The surface this nanobody covers runs from a helix, across exposed loops, to neighbouring strands, and it mixes nonpolar side chains with arginines. It belongs to a FeoA-like domain-containing protein from Olsenella, of a family associated with ferrous iron transport.

Here is the target: MNLSKATAGSRVRVTRLGGDMRQLSRLASVGVIPGSVLQVRRNDRRRPLLVFSRDTLLALGRRGCDDIQVEEVSA

And here is the starting nanobody: QLQLVESGGGLVQAGGSLRLSCTASGSVYSMGWFRQGPGKEREFVAYITWSDGVTYYADSVKGRFTISRDNAKNTLYLQMNSLKSEDTAVYYCAAVSDDPDEGNPVWGKGTRVTVSS

In silico complex, binder last:
């Protein structure tokens, strides 16, 4: 599913990075690559998506999240 | 815990080539290369997804660097060609385990590449 549709409070695994290269480069630079698990902290469908990667809080623009594929994983 | 062993760094003249290797001790979802130059933040170089071989490169290395894998040896490679002084950095191997409960990257200790003019 698209990361933009992930439920707040859930954990998701990145299956594919695509789309906006600047945002993908930022994610990769903090070590977020396919297989990484993110915890979704906020997704109100308006503001940037907030996710935790390990101990780093990331704000992701809505447009870029449409191109990131994830799967939900057990909490 | 997943363990990573890098090798292949060294001193090379500008325009030269090096090949980096990284062997993982267990099953991986993807692996990649990152680098940190003197006084700079760690930056992404390239990654490859392990099962299907899909690659992605940072713009600064496209056309010069090639990432590849050997599934039988569980080994990641980075072929670095047309090296420039700007490529001088410690190069880190990174991997994410197949196990979703271990969804944080594991990092190697790094291998130094120095490009001299």
């Amino acid at each position: 599913m698209n990361l933009s549709k992930a439920t707040a409070g859930s954990r998701v695994r990145v299956t594919r990075l695509g789309g906006d290269m600047r945002q993908l480069s930022r994610l990769a630079s903090v070590g977020v690559i396919p297989g990484s698990v993110l915890q979704v902290r906020r997704n109100d469908r308006r503001r940037p998506l907030l996710v935790f990667s390990r101990d780093t809080l990331l704000a992701l623009g809505r447009r870029g999240c449409d191109d990131i594929q994830v799967e939900e994983v057990s909490a | 815990q997943l363990q990573l062993v890098e090798s292949g760094g060294g001193l090379v003249q500008a325009g030269g080539s090096l090949r980096l290797s990284c062997t993982a001790s267990g099953s991986v979802y993807s692996m990649g290369w990152f680098r940190q130059g003197p006084g700079k933040e760690r930056e992404f170089v390239a990654y490859i997804t392990w099962s299907d071989g899909v690659t992605y490169y940072a713009d600064s290395v496209k056309g010069r660097f090639t990432i590849s894998r050997d599934n039988a040896k569980n080994t990641l490679y980075l072929q670095m060609n047309s090296l420039k002084s700007e490529d001088t950095a410690v190069y880190y191997c990174a991997a994410v385990s197949d196990d979703p409960d271990e969804g944080n990257p594991v990092w190697g200790k790094g291998t130094r590449v120095t490009v001299s003019s």

Every structure and outcome we discuss is computed, and none comes from an assay. Numbering is sequential along each chain, not by an antibody scheme. Each step is compared with the best design so far, which we call the baseline.

We begin with Gly103Met, in the binder's CDR3, which is predicted to disfavor binding. The glycine makes a backbone-to-backbone hydrogen bond with target Val37, whereas the methionine variant cannot be reliably placed on the target. This close approach may need glycine's small size or flexibility.

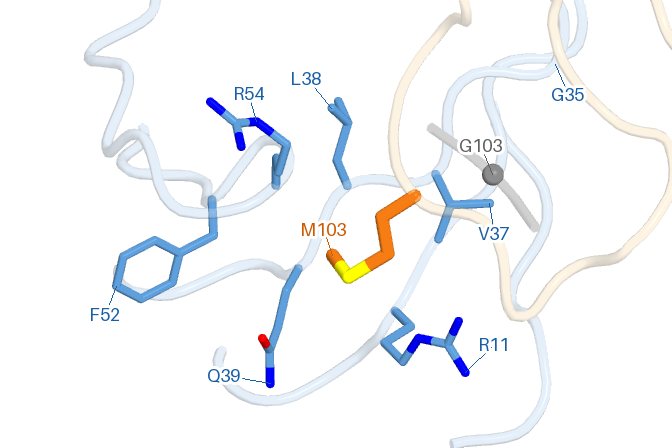
Gly103Met, with the old side chain gray, the new one orange, and target residues including Val37, Leu38 and Phe52 blue. Throughout, dashed lines are the polar contacts of just the one model drawn; some don't hold up in repeat predictions, and the text doesn't count them.

After Val54Phe, in CDR2, the binder is expected to gain affinity over the baseline. Valine has no lasting contact, but the larger ring lies against target Arg16, a pairing that suits arginine's flat, charged end. Binder Asp52 also gains a salt bridge to Arg16, and binder Tyr47 a hydrogen bond to the backbone of target Leu17. We carry Phe54 forward.

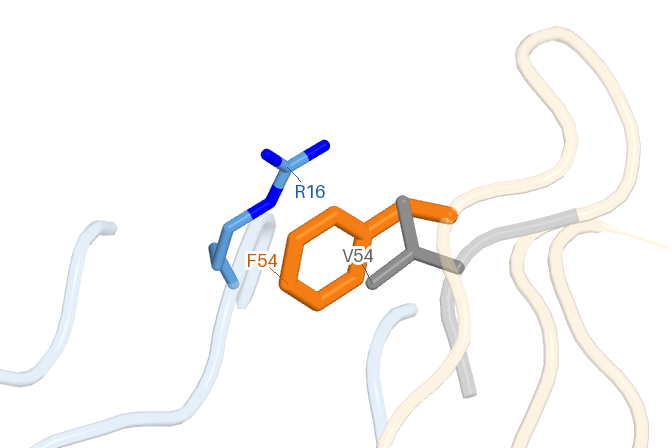
Val54Phe beside target Arg16.

Modelled binding by the Phe54Tyr variant resembles that of the baseline. Either ring rests on target Arg16, so the hydroxyl seems to add little. Phenylalanine stays.

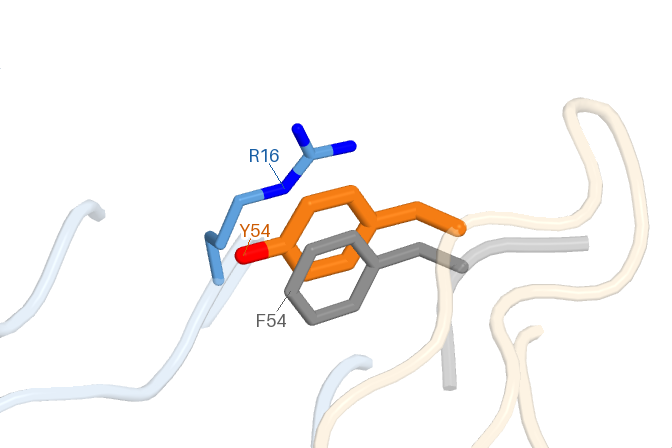
Phe54Tyr beside target Arg16.

Think of Ser30Ile, in CDR1, as a large downgrade to predicted binding. Serine sits against target Pro34 and hydrogen-bonds to its backbone. With isoleucine, no convincing complex emerges, probably because the hydroxyl is gone and a branched side chain crowds the loop.

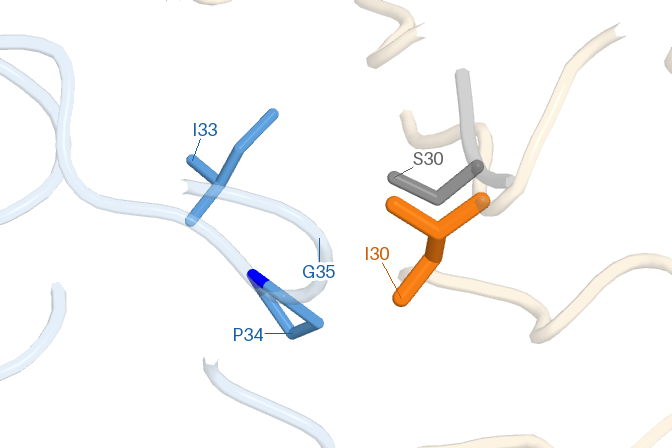
Ser30Ile with target Ile33, Pro34 and Gly35.

The next step pairs Val96Tyr with Gly103Gln, both in CDR3. Predicted affinity for the target: much worse. In the baseline, Val96 touches target Ile33 and Gly35, and Gly103 bonds to target Val37; the variant has no dependable placement. Losing the glycine again is a plausible cause, but we cannot separate that from adding tyrosine's bulk.

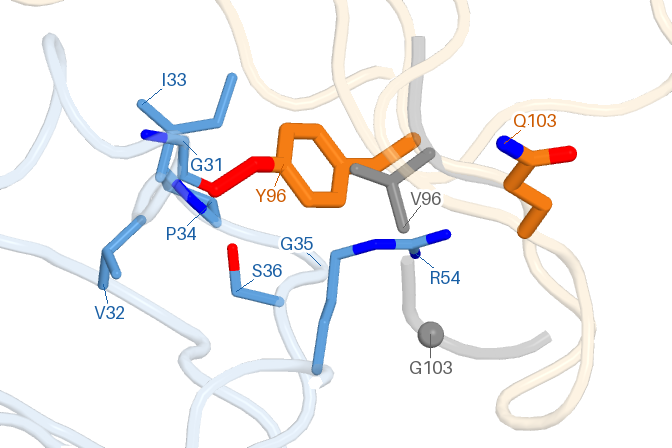
Val96Tyr and Gly103Gln with target Gly31 through Ser36 and Arg54.

Val96His, on its own, is predicted to favor binding. Histidine keeps the contacts with target Ile33 and Gly35, reaches Ser36, and hydrogen-bonds to the Gly35 backbone. A compact polar ring seems well suited to this exposed main chain. Elsewhere, binder Trp107 meets target Ala28, while binder Thr49 leaves target Pro34. His96 joins the baseline.

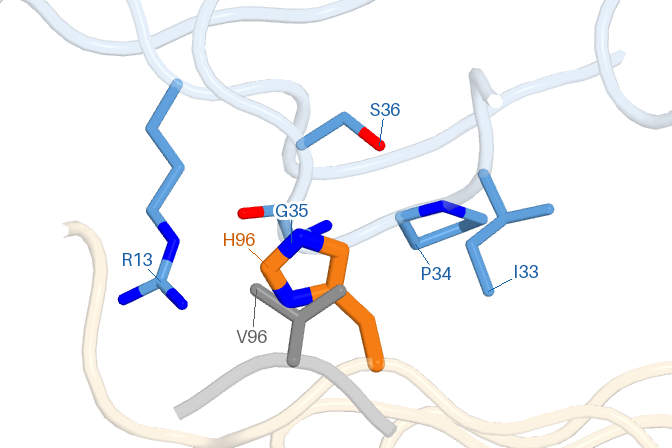
Val96His with target Arg13 and Ile33 through Ser36.

After Ser97Glu and Asp99Ser together, in CDR3, the binder shows a computed gain in affinity. Before, Ser97 makes a backbone hydrogen bond to target Arg13 and Asp99 just grazes that arginine; afterward, neither position holds a steady contact. The hydrogen bonds from binder His96 to target Gly35 and from binder Asp98 to target Arg13 also go, as does binder Tyr29's contact with target Thr15.

In exchange, binder Glu102 forms a salt bridge with target Arg11 and settles against Val37. The benefit may therefore come from a rearranged loop, though neither replacement can be credited alone. We carry both forward.

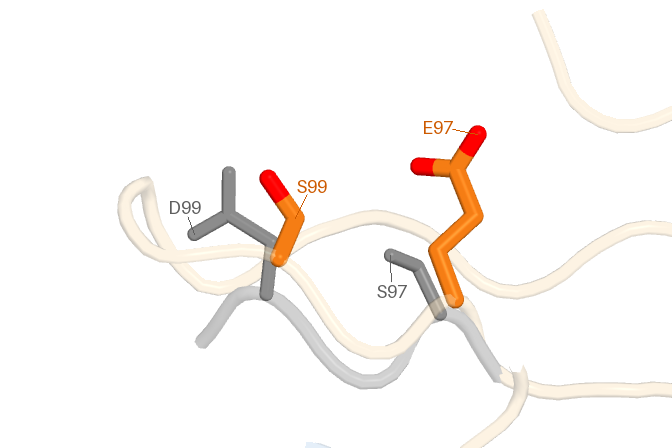
Ser97Glu and Asp99Ser, with no target residue near enough to be drawn.

Predicted binding by the Tyr56Trp variant trails the baseline by a wide margin. The tyrosine, just past CDR2, lies against target Gly18, Met21 and Leu24 and hydrogen-bonds to the backbone of Gly19. Tryptophan touches all of these but loses the bond, suggesting that extra surface cannot stand in for a well-placed hydroxyl.

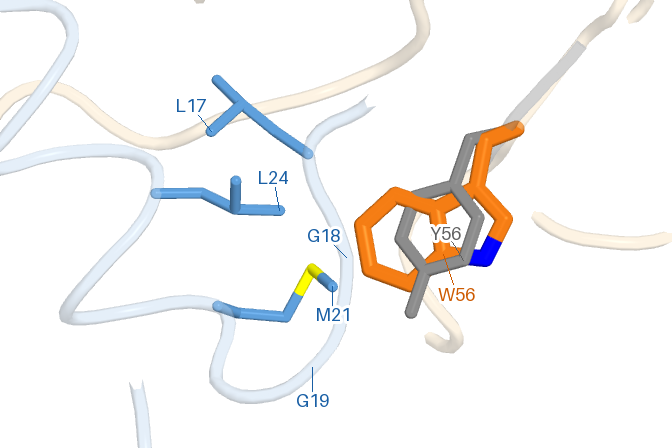
Tyr56Trp with target Gly18, Gly19, Met21 and Leu24.

Think of Asp52Ser, in CDR2, as a steep downgrade to modelled binding. Aspartate's salt bridge with target Arg16 disappears, and the short, neutral serine finds no stable partner. Binder Glu102 also loses its bridge to target Arg11. Binder His96 regains its bond to target Gly35, apparently without making up the difference.

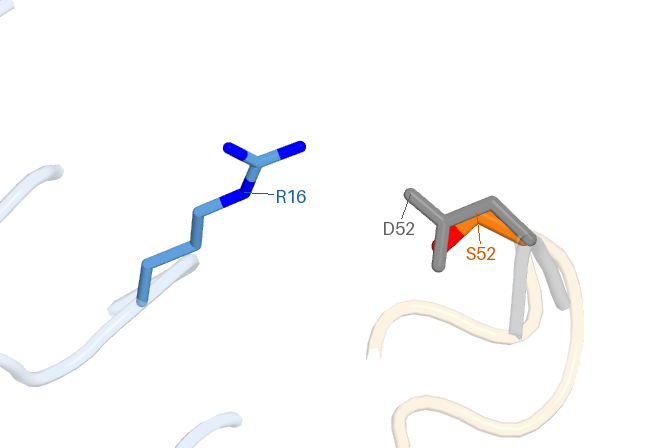
Asp52Ser beside target Arg16.

Now Asp52Pro. Expected affinity for the target: far lower. Proline likewise fails to engage target Arg16, although binder Thr49 returns to target Pro34 and binder His96 bonds to target Gly35. This time the Glu102 bridge survives, which points to the missing charge at position 52 as the shared problem.

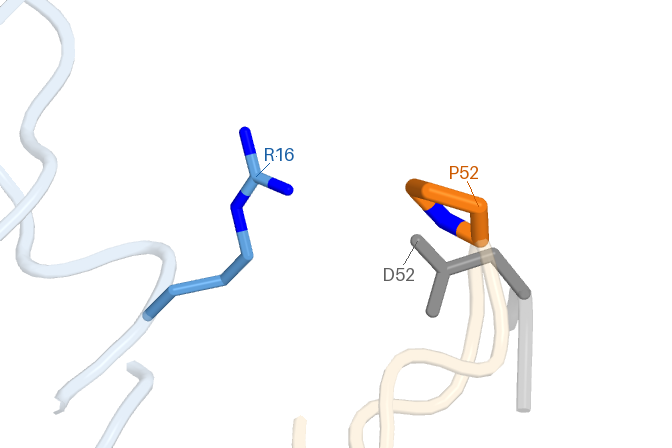
Asp52Pro beside target Arg16.

Asn104Thr, in CDR3, has a neutral influence on predicted binding. Asparagine hydrogen-bonds to target Arg54, while threonine simply leans on it, so that bond appears dispensable. The baseline keeps asparagine.

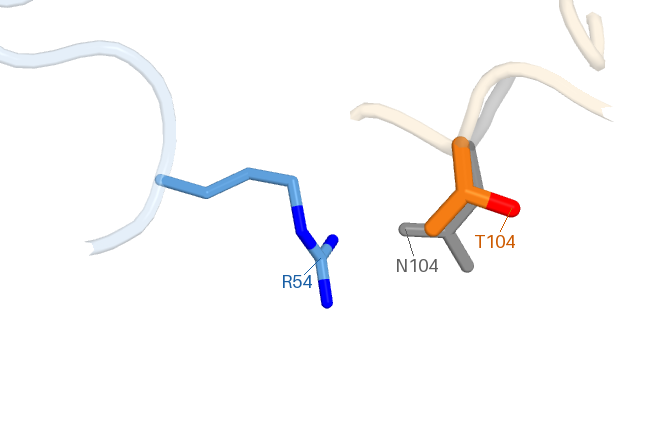
Asn104Thr beside target Arg54.

After Tyr29Ile, in CDR1, the binder is expected to lose affinity. Tyrosine spans target Arg13, Pro34 and Gly35, and isoleucine reaches only Gly35. Being hydrophobic seems insufficient without the ring's length and flat face.

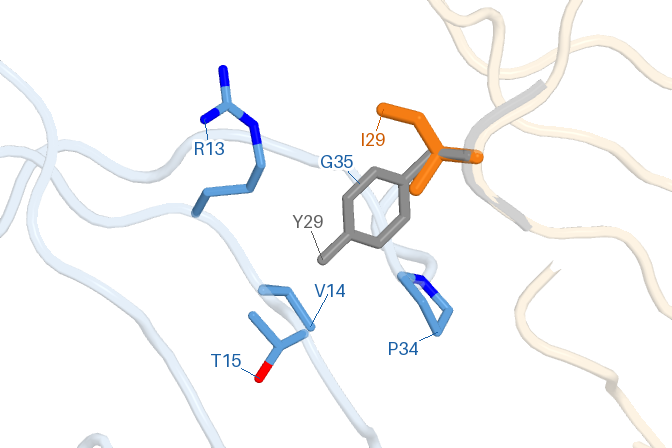
Tyr29Ile with target Arg13, Pro34 and Gly35.

Computed binding by the Tyr29Lys variant falls far behind the baseline. In place of the ring's contacts with target Arg13, Pro34 and Gly35, we get no trustworthy bound arrangement. Lysine has length, but it lacks a flat face and would probably bring positive charge close to Arg13.

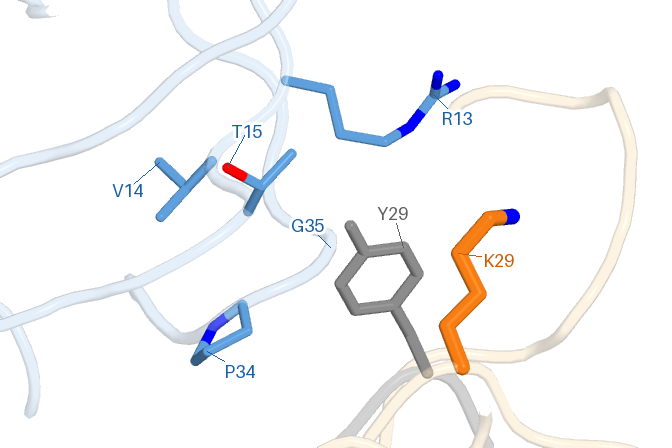
Tyr29Lys with target Arg13, Pro34 and Gly35.

Think of Tyr47Arg, on the strand leading into CDR2, as a major downgrade to predicted binding. Tyrosine fits against target Leu17 and Pro34 and hydrogen-bonds to the Leu17 backbone. The arginine variant's position on the target is uncertain; a positive charge may be unwelcome on this nonpolar patch near target Arg16.

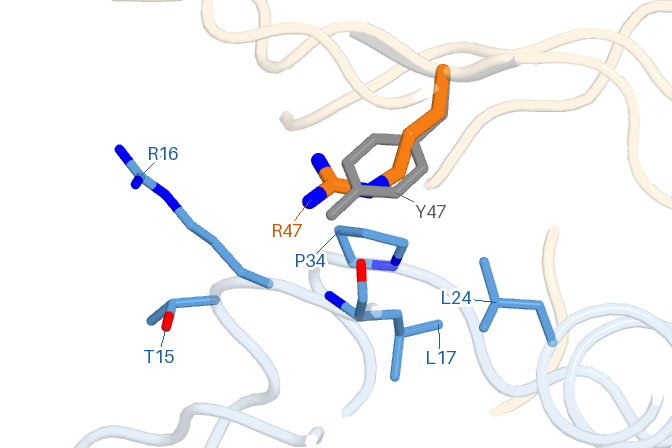
Tyr47Arg laid onto the earlier design's pose, with target Arg16, Leu17, Leu24 and Pro34.

Next is Tyr29Thr. Modelled affinity for the target: much reduced. Threonine loses target Arg13 and only brushes Pro34 and Gly35. Taken with isoleucine and lysine, this suggests that an aromatic ring is what bridges the target's strand and loop here.

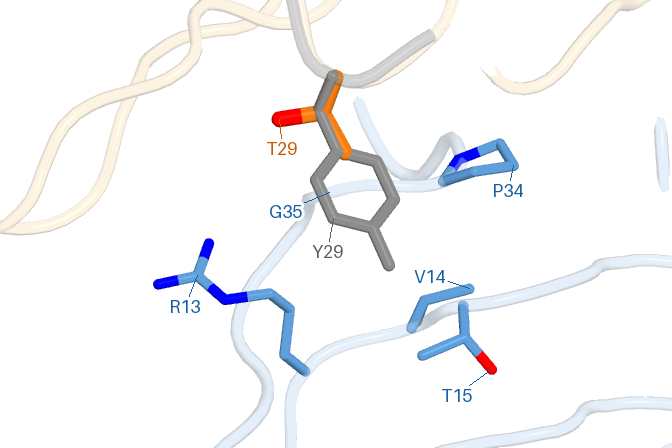
Tyr29Thr with target Arg13, Pro34 and Gly35.

Ser30Asp together with Tyr56Leu is predicted to disfavor binding strongly. The original residues hydrogen-bond to the target backbone, at Pro34 and Gly19 respectively, and the variant finds no reliable fit. Aspartate may face a backbone oxygen unfavorably, and leucine has no hydroxyl, but either replacement or both could be responsible.

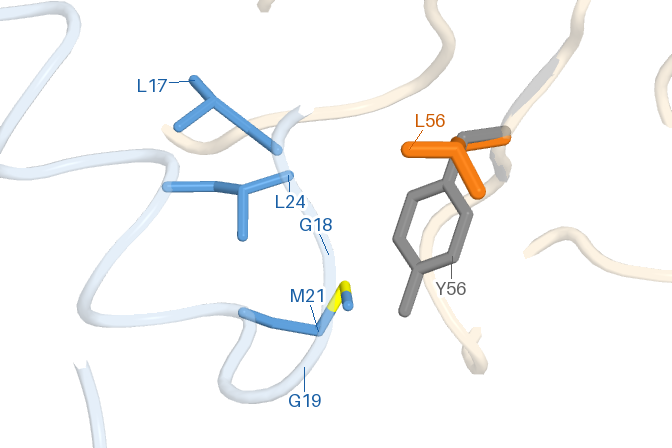
Tyr56Leu laid onto the earlier design's pose, with target Gly18, Gly19, Met21 and Leu24.

After Asn104Asp, the binder shows a predicted loss in affinity. The hydrogen bond to target Arg54 gives way to packing and a salt bridge, and binder Tyr29 picks up target Thr15. These contacts do not explain the result, so a new salt bridge is no guarantee of improvement.

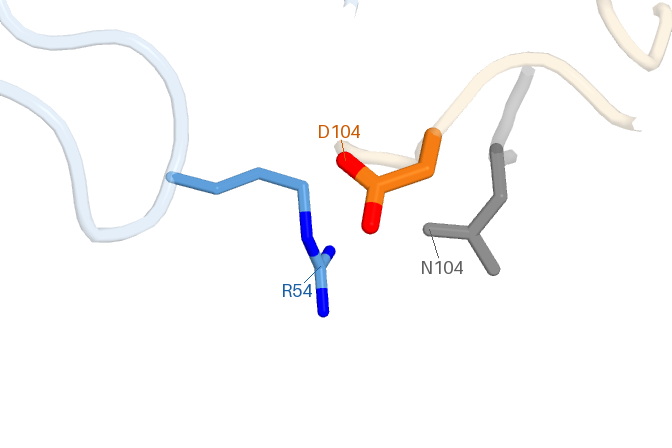
Asn104Asp beside target Arg54.

Modelled binding by the variant with Ser30Asp and Phe54Met trails the baseline badly. Where serine meets target Pro34 and phenylalanine covers target Arg16 in the baseline, we now have no credible complex to inspect. Ser30Asp is a suspect, since every variant lacking that serine fares poorly, but it is never tested alone, and losing the ring may also matter.

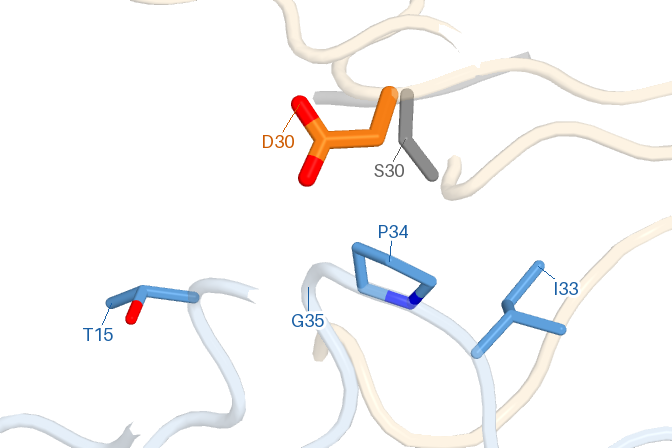
Ser30Asp laid onto the earlier design's pose, with target Thr15, Ile33, Pro34 and Gly35.

The best design overall carries Val54Phe, Val96His, Ser97Glu and Asp99Ser. It is predicted to bind far better than the start, with moderate confidence in the modelled interface.

Here is its sequence: QLQLVESGGGLVQAGGSLRLSCTASGSVYSMGWFRQGPGKEREFVAYITWSDGFTYYADSVKGRFTISRDNAKNTLYLQMNSLKSEDTAVYYCAAHEDSPDEGNPVWGKGTRVTVSS

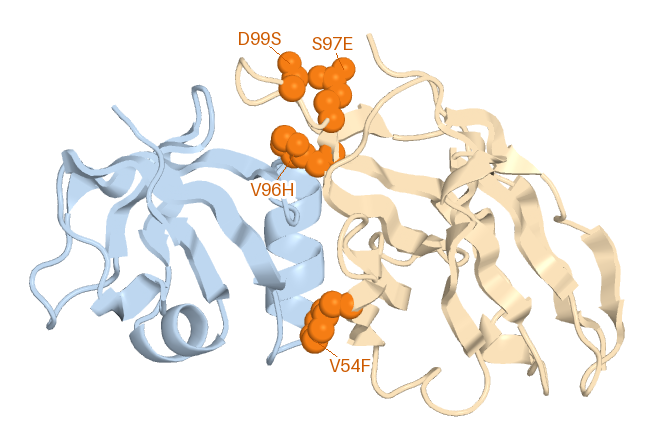
The whole final complex, with the target pale blue, the binder pale orange, and side chains that differ from the start as orange spheres.

So what does this target want? Around its Pro34 loop, the predictions favor binder tyrosines at 29 and 47, a small serine at 30 and histidine at 96. At target Arg16, they favor aspartate at binder position 52 and an aromatic ring, phenylalanine or tyrosine, at 54. Toward the target's helix, binder Tyr56 supplies both packing and a hydrogen bond to the backbone, alongside the untested Phe34, Phe44 and Trp107. In CDR3, they favor keeping Gly103 and taking Glu97 and Ser99 as a pair, with Glu102 reaching target Arg11, while 104 accepts neutral asparagine or threonine.

The predictions argue against adding bulk at binder positions 30 and 103, placing positive charge at 29 or 47, and removing the negative charge at 52 or adding one at 104. They also favor leaving the tyrosines at 29, 47 and 56 in place, even when another side chain offers more surface.